# Nanobody variants against a Vibrio MerR family regulator

The target was a MerR family transcriptional regulator from Vibrio: MLIGAFSKQYNVTERTIRHYESIGLLPTLARNGRYRVFDQDAHQRMMFISRCKQIGLTLSEISELIPFFDAPKGERCKASLKVITDKKSVLNYEIEQKRAQLSRLEQLEKEVQQRIANTC

The starting nanobody, numbered sequentially along its chain, was: EVQLVESGGGLVQAGGSLRLSCAASGSIFGIRRMGWYRQAPGKQRVVVASISSDGDTFYSNSVKGRFTISRDNAKNTVYLQMNSLKPEDTAVYYCWLTLDSGGVYWGQGTQVTVSS

All structures and effects on binding described here were computed, and none was measured in an experiment.

## Variant 1

The replacements p.Asp100Gly and p.Tyr105Arg both fell in the binder's CDR3. Asp100 had grazed target Ser60, and Tyr105 had brushed target Ser22 and Ile23. Computed binding went up, and this variant became the baseline.

The Gly100 backbone hydrogen-bonded to target Ser60, while Arg105 packed on target Ile23 and bonded to its backbone. Binder Gln44 and Arg45 engaged target Asp70, and binder Thr98 bonded to target Glu64, although binder Val47 left target Pro67. Glycine's flexibility and arginine's reach may both have helped form polar contacts.

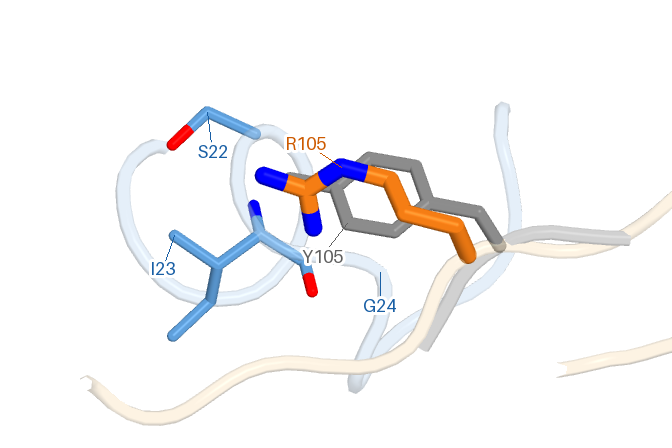
The binder's p.Tyr105Arg is shown with the old side chain gray, the new one orange, and target Ser22, Ile23 and Gly24 blue. Dashes in these pictures mark polar contacts in a single prediction; the description keeps to bonds found in a majority of the models.

## Variant 2

This variant paired p.Ser50Pro in CDR2 with p.Ser101Glu in CDR3. Ser50 had lightly touched target Phe68, and Ser101 had no consistent partner. The predicted loss was large, and the baseline stayed.

No reliable binding pose emerged. Neither serine had contributed much, so their contacts did not explain the result.

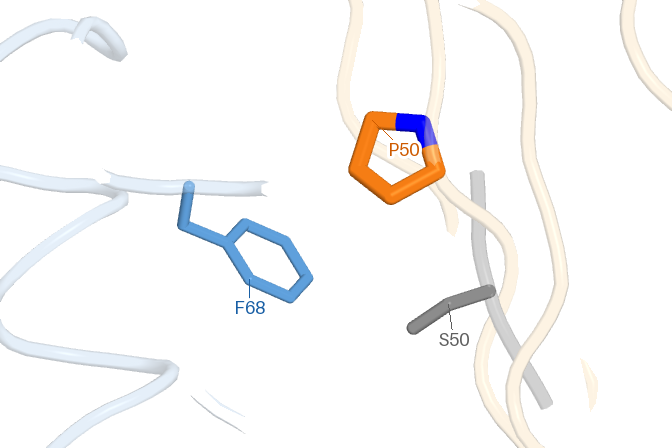
The binder's p.Ser50Pro is shown beside target Phe68.

## Variant 3

Each binder loop received a replacement: p.Arg32Lys, p.Phe58His and p.Gly102Val. In CDR1, Arg32 had hydrogen-bonded to target Ser60 and packed on Glu64. Phe58 had rested on target Phe68 and Glu75, while Gly102 had skimmed target Leu59, Ser60 and Ser63. Computed binding went down, and none was kept.

Lys32 formed a salt bridge with target Glu64 but lacked the Ser60 bond. His58 kept the same partners, Val102 packed on target Leu59 and Ser60, and the binder's Ser101 backbone bonded to that serine. However, binder Arg33 lost its salt bridge to target Glu64, and Thr98 lost its hold there too. The added packing perhaps failed to repay the disrupted polar network.

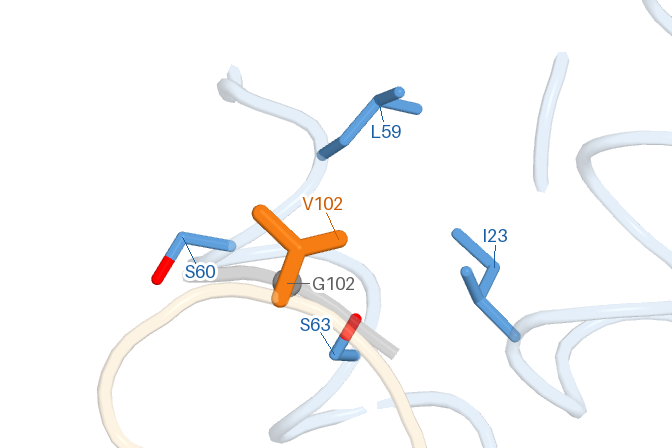
The binder's p.Gly102Val is shown with target Ile23, Leu59, Ser60 and Ser63.

## Variant 4

Here p.Ser50Pro was combined with p.Asp56Ser, both in CDR2. Ser50 had sat at the edge of target Phe68, and Asp56 had packed on target Lys82. Computed binding fell sharply, leaving the baseline unchanged.

The nanobody could not be placed with confidence. Removing an acid near the lysine may have mattered in this background, but the replacements were not separated.

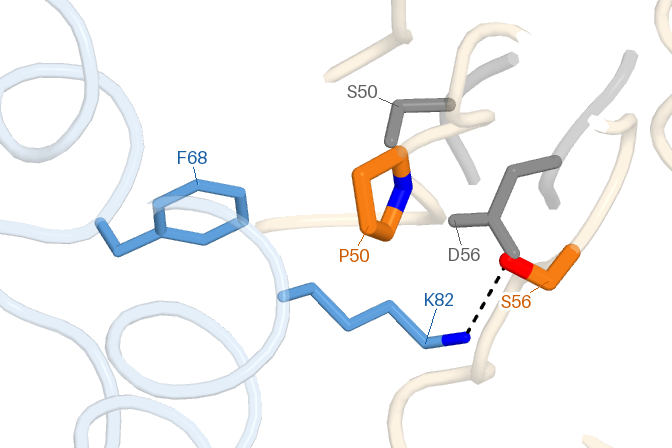
The binder's p.Ser50Pro and p.Asp56Ser are shown with target Phe68 and Lys82.

## Variant 5

The replacements were p.Ser52Asp and p.Asp56Ser in CDR2, with p.Gly102Glu in CDR3. Ser52 had lacked a steady partner, Asp56 had lain against target Lys82, and Gly102 had grazed target Leu59, Ser60 and Ser63. A predicted gain made this the new baseline.

Asp52 formed a salt bridge with target Lys82, despite lying near the like-charged target Asp86. Ser56 only brushed that lysine, and Glu102 only brushed target Ile23. Binder Arg33 bonded to the target's Glu64 backbone, and Gly100 switched its bond from target Ser60 to Ser63. Binder Gly103 lost its bond to Ser63, and Val104 left target Pro67. Relocating the CDR2 acid plausibly suited the lysine, though all three replacements shared the result.

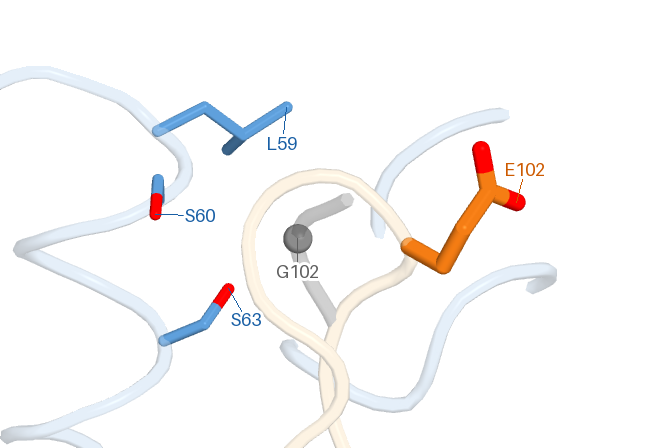
The binder's p.Gly102Glu is shown with target Leu59, Ser60 and Ser63.

## Variant 6

Next came p.Ser50Phe and p.Arg105Asn. Binder Ser50 had made slight contact with target Phe68, and Arg105 had bonded to the target's Ile23 backbone. The pair brought a large predicted loss and was dropped.

No dependable complex was modelled. Phenylalanine may have crowded target Phe68, or asparagine may have been too short to reach the backbone.

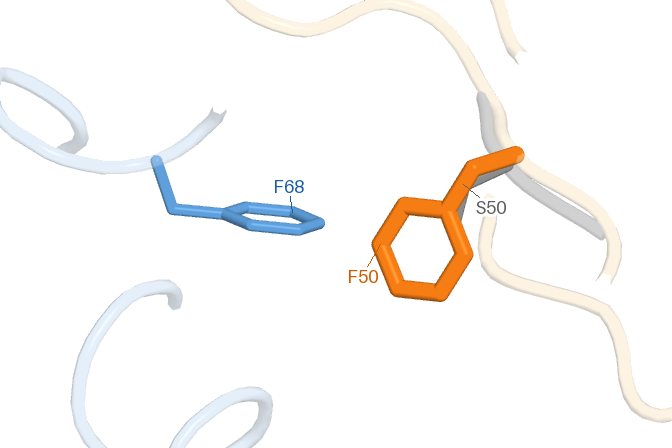
The binder's p.Ser50Phe, laid onto the baseline pose, is shown beside target Phe68.

## Variant 7

CDR3 received p.Thr98Arg and p.Gly100Tyr. Thr98 had packed on target Ser63, Glu64 and Pro67 and hydrogen-bonded to Glu64, while the Gly100 backbone had bonded to target Ser63. Computed binding went down steeply, so the baseline held.

The pose was uncertain. Both side chains grew where the loop lay close to a target helix, which suggested a lack of room.

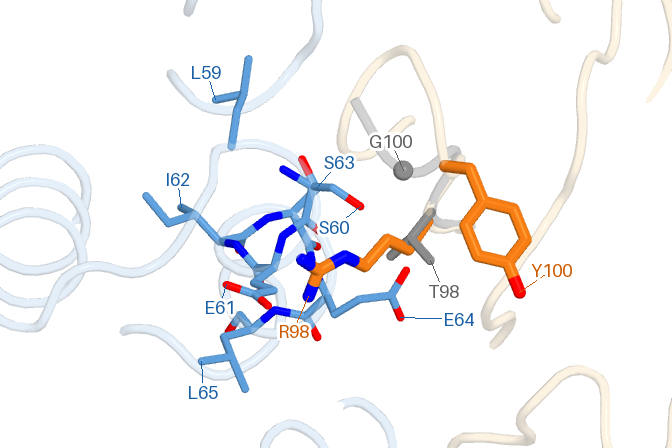
The binder's p.Thr98Arg and p.Gly100Tyr, laid onto the baseline pose, are shown against target Leu59 through Leu65.

## Variant 8

This variant joined p.Phe29Ser in CDR1 to p.Ser50Pro in CDR2. Phe29 had made no lasting target contact, and Ser50 had only grazed target Phe68. Computed binding rose, and both replacements entered the baseline.

Pro50 packed on target Phe68, a good chemical match for its nonpolar ring, while Ser29 still had no steady partner. Binder Arg33 gained packing on target Ala79 but lost its salt bridge to Glu64. An unfavorable approach between binder Arg45 and target Arg45 disappeared. Since Pro50 had accompanied large predicted losses in variants 2 and 4, any benefit apparently depended on the surrounding sequence.

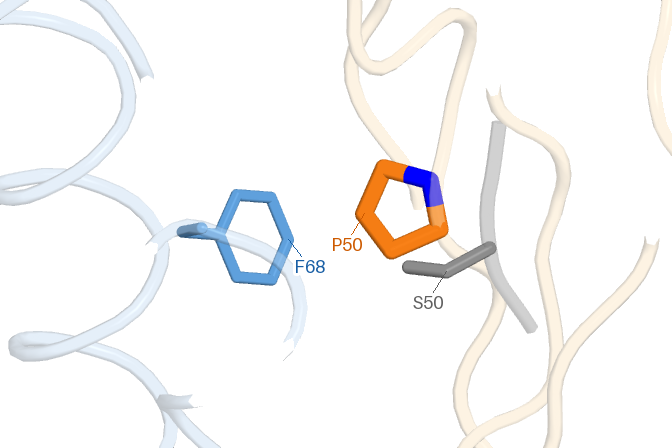
The binder's p.Ser50Pro is shown next to target Phe68.

## Variant 9

The CDR3 replacements were p.Thr98Ile and p.Val104Asn. Thr98 had packed on target Ser63 and Glu64, hydrogen-bonding to the latter. Val104 had packed on target Ser63 and Ile66 and made a backbone-to-backbone bond with Ile23. A large predicted loss followed, and neither was retained.

No convincing pose was found. Isoleucine lacked threonine's hydroxyl, and asparagine put a polar group near the hydrophobic target Ile66; either could have been responsible.

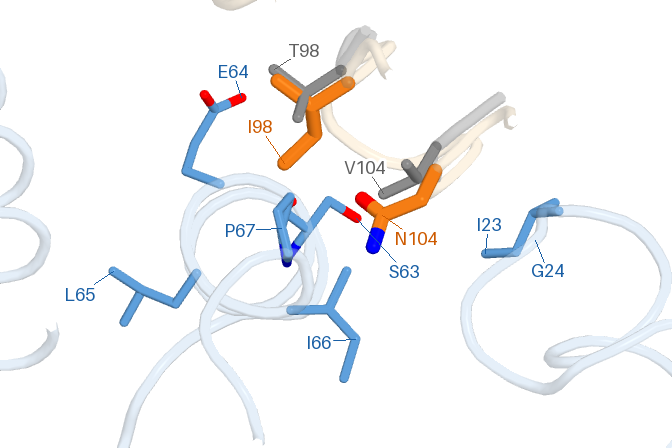
The binder's p.Val104Asn and p.Thr98Ile, laid onto the baseline pose, are shown with target Ile23, Gly24 and Ser63 through Pro67.

## Variant 10

This variant carried p.Phe58Lys, p.Thr98Arg and p.Gly103Val. Binder Phe58 had covered target Phe68, Glu75, Lys78 and Ala79. Thr98 had held target Ser63 and Glu64, and Gly103 had skimmed target Ile23 and Ser63. Computed binding dropped far below the baseline, which remained in place.

The binding arrangement was unresolved. Lysine removed a broad aromatic surface and brought positive charge near target Lys78, while the CDR3 replacements may have added too much bulk.

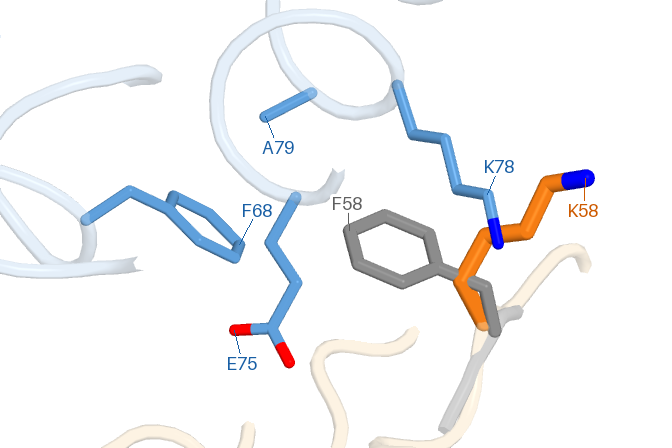
The binder's p.Phe58Lys, laid onto the baseline pose, is shown with target Phe68, Glu75, Lys78 and Ala79.

## Variant 11

Adjacent CDR3 residues changed through p.Glu102Asp and p.Gly103Asn. Both had lightly touched target Ile23, and Gly103 had also brushed target Ser63. The predicted loss was severe, and the baseline stood.

There was no trustworthy pose, and such faint contacts did not account for that. The loop may have needed glycine's backbone freedom at 103.

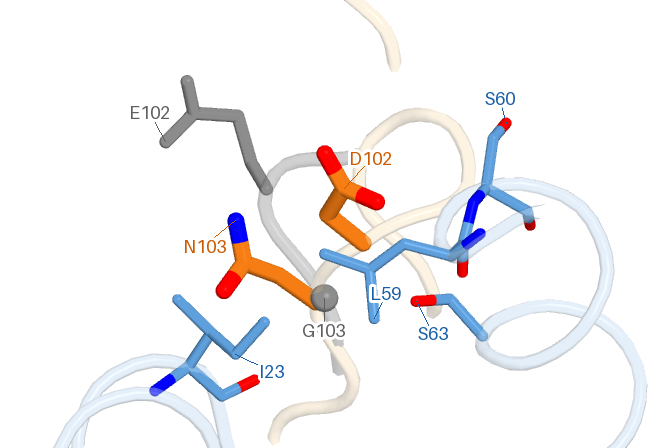
The binder's p.Glu102Asp and p.Gly103Asn, laid onto the baseline pose, are shown with target Ile23, Leu59, Ser60 and Ser63.

## Variant 12

The same loop received p.Gly100Arg, p.Glu102Asp and p.Gly103Ser. Gly100 had bonded through its backbone to target Ser63, Glu102 had grazed target Ile23, and Gly103 had grazed both. Computed binding went down markedly, and the set was discarded.

No pose could be settled on. Losing both glycines may have strained the loop, although Asp102, shared with variant 11, was also a possible cause.

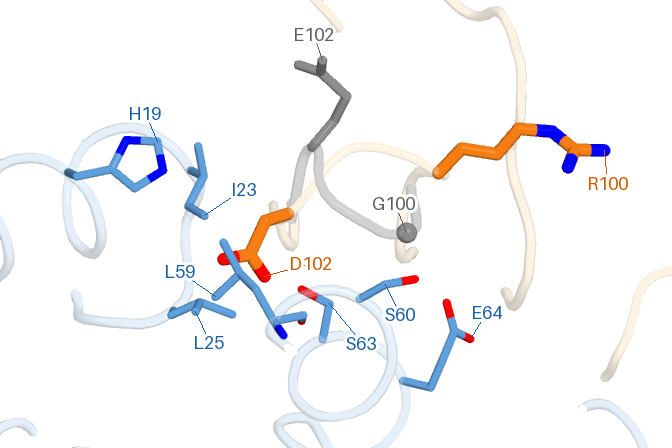
The binder's p.Glu102Asp and p.Gly100Arg, laid onto the baseline pose, are shown with target residues including Ile23, Ser60, Ser63 and Glu64.

## Variant 13

Here p.Asp52Lys and p.Asp54Asn in CDR2 accompanied p.Ser101Gly in CDR3. Asp52 had packed on target Lys82 near Asp86, and Asp54 had formed a salt bridge with that lysine. Ser101 had brushed target Ile23, Leu59 and Ser60. The baseline was kept after a large predicted loss.

The modelled placement was unreliable. Removing both acids and adding a positive charge probably made CDR2 a poor partner for target Lys82.

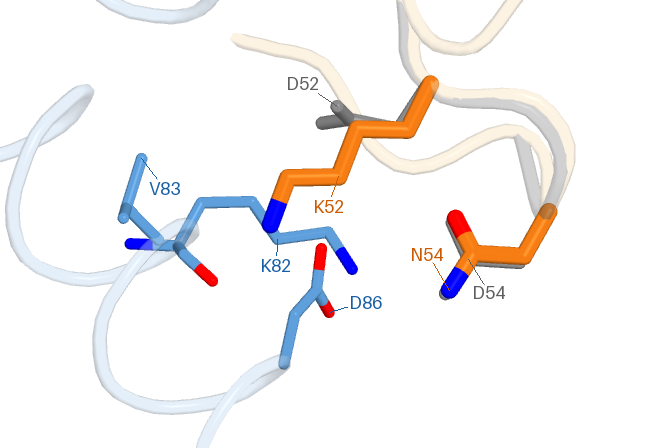
The binder's p.Asp52Lys and p.Asp54Asn, laid onto the baseline pose, are shown with target Lys82, Val83 and Asp86.

## Variant 14

This variant combined p.Asp52Ser with p.Val104Phe. Binder Asp52 had rested on target Lys82, close to Asp86. Val104 had packed on target Ser63 and Ile66, with its backbone bonded to that of target Ile23. Computed binding fell a long way, so neither was carried forward.

No credible pose resulted. Serine removed an acid beside the lysine, and phenylalanine may have been too large for valine's place.

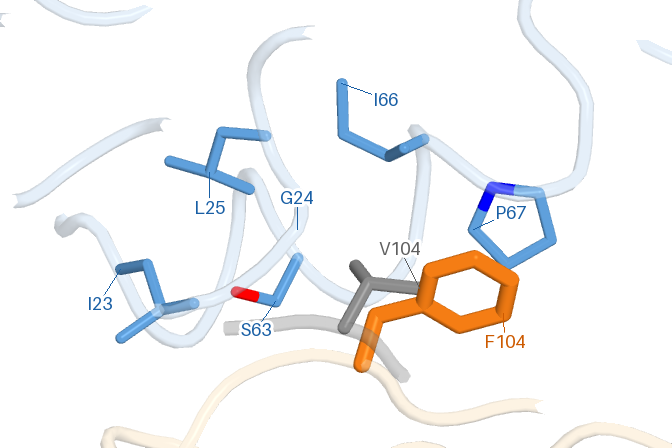
The binder's p.Val104Phe is shown with target Ile23, Gly24, Leu25, Ser63, Ile66 and Pro67.

## Variant 15

The replacements were p.Arg32Tyr in CDR1 and p.Gly103Leu in CDR3. Arg32 had packed and formed a salt bridge with target Glu64, while Gly103 had lightly met target Ile23 and Ser63. They produced a large predicted loss, and the baseline stayed.

The complex could not be modelled confidently. Tyrosine could not supply arginine's charge, and leucine may have crowded or stiffened the CDR3 turn.

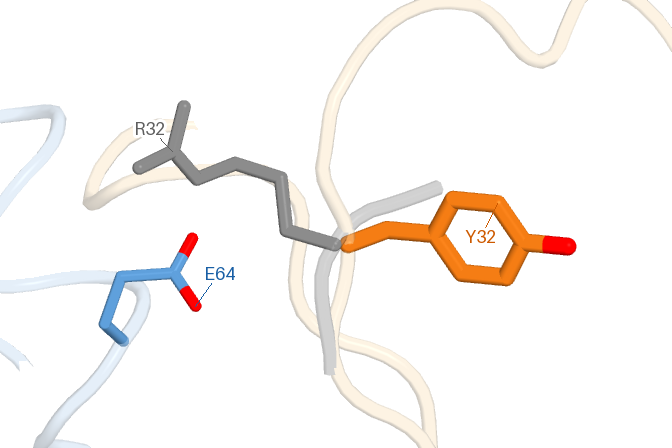
The binder's p.Arg32Tyr, laid onto the baseline pose, is shown beside target Glu64.

## Variant 16

CDR3 received p.Glu102Gly and p.Val104Phe. Glu102 had grazed target Ile23, and Val104 had bonded to that residue's backbone while packing on target Ser63 and Ile66. Computed binding went down sharply, and both were set aside.

Gly102 skimmed target Ile23, Leu59, Ser60 and Ser63. Phe104 kept the backbone bond and target Ile66, but exchanged Ser63 for Pro67. In the framework, binder Tyr37 engaged target Pro67, while binder Arg45 lost its bond there and its packing on target Phe69 and Asp70, and approached the like-charged target Arg45. The larger ring may have shifted the nanobody, though its effect was not isolated.

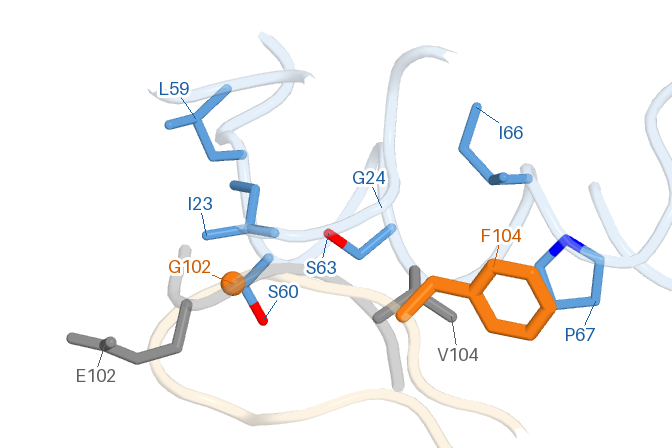
The binder's p.Val104Phe and p.Glu102Gly are shown with target Ile23, Gly24, Leu59, Ser60, Ser63, Ile66 and Pro67.

## The best design and what the predictions favored

Variant 8 was the best overall, carrying p.Phe29Ser, p.Ser50Pro, p.Ser52Asp, p.Asp56Ser, p.Asp100Gly, p.Gly102Glu and p.Tyr105Arg. Its predicted gain over the start was large, and its modelled interface was moderately confident.

Its sequence was: EVQLVESGGGLVQAGGSLRLSCAASGSISGIRRMGWYRQAPGKQRVVVAPIDSDGSTFYSNSVKGRFTISRDNAKNTVYLQMNSLKPEDTAVYYCWLTLGSEGVRWGQGTQVTVSS

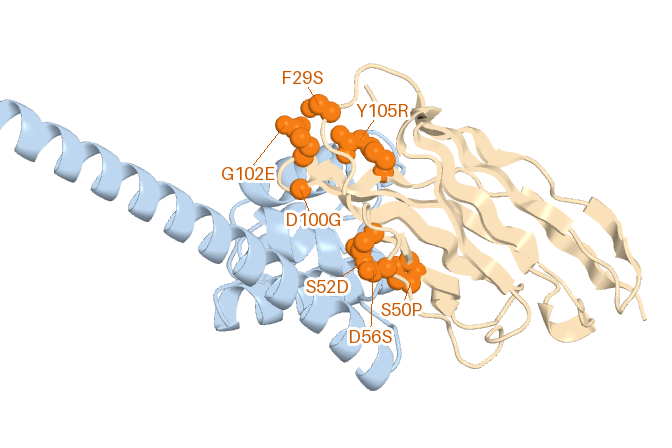
The final complex is shown with the target pale blue, the binder pale orange, and side chains differing from the start as orange spheres.

No replacement was tested alone, so these preferences were inferences. The predictions favored nonpolar cover for target Pro67 and Phe68, supplied by binder Val47, Phe58, Trp96, Trp106 and, in a suitable background, Pro50. Around it they favored complementary charges: binder Arg32 at target Glu64, binder Arg45 at target Asp70, and binder Asp52 and Asp54 near target Lys82. Binder Arg33 added bonds to the target backbone at Glu64 and Ala79.

In CDR3, the predictions favored small residues against the target helix bearing Ser63 and Glu64: threonine and its hydroxyl at 98, glycine at 100 and 103, and a compact hydrophobic valine at 104. The Val104 backbone and the long Arg105 held the target's Ile23 backbone.

Combinations that enlarged binder positions 98, 100, 103 or 104, removed the acids at 52 or 54, or replaced Arg32, Phe58 or Arg105 all brought predicted losses, making these the changes to avoid.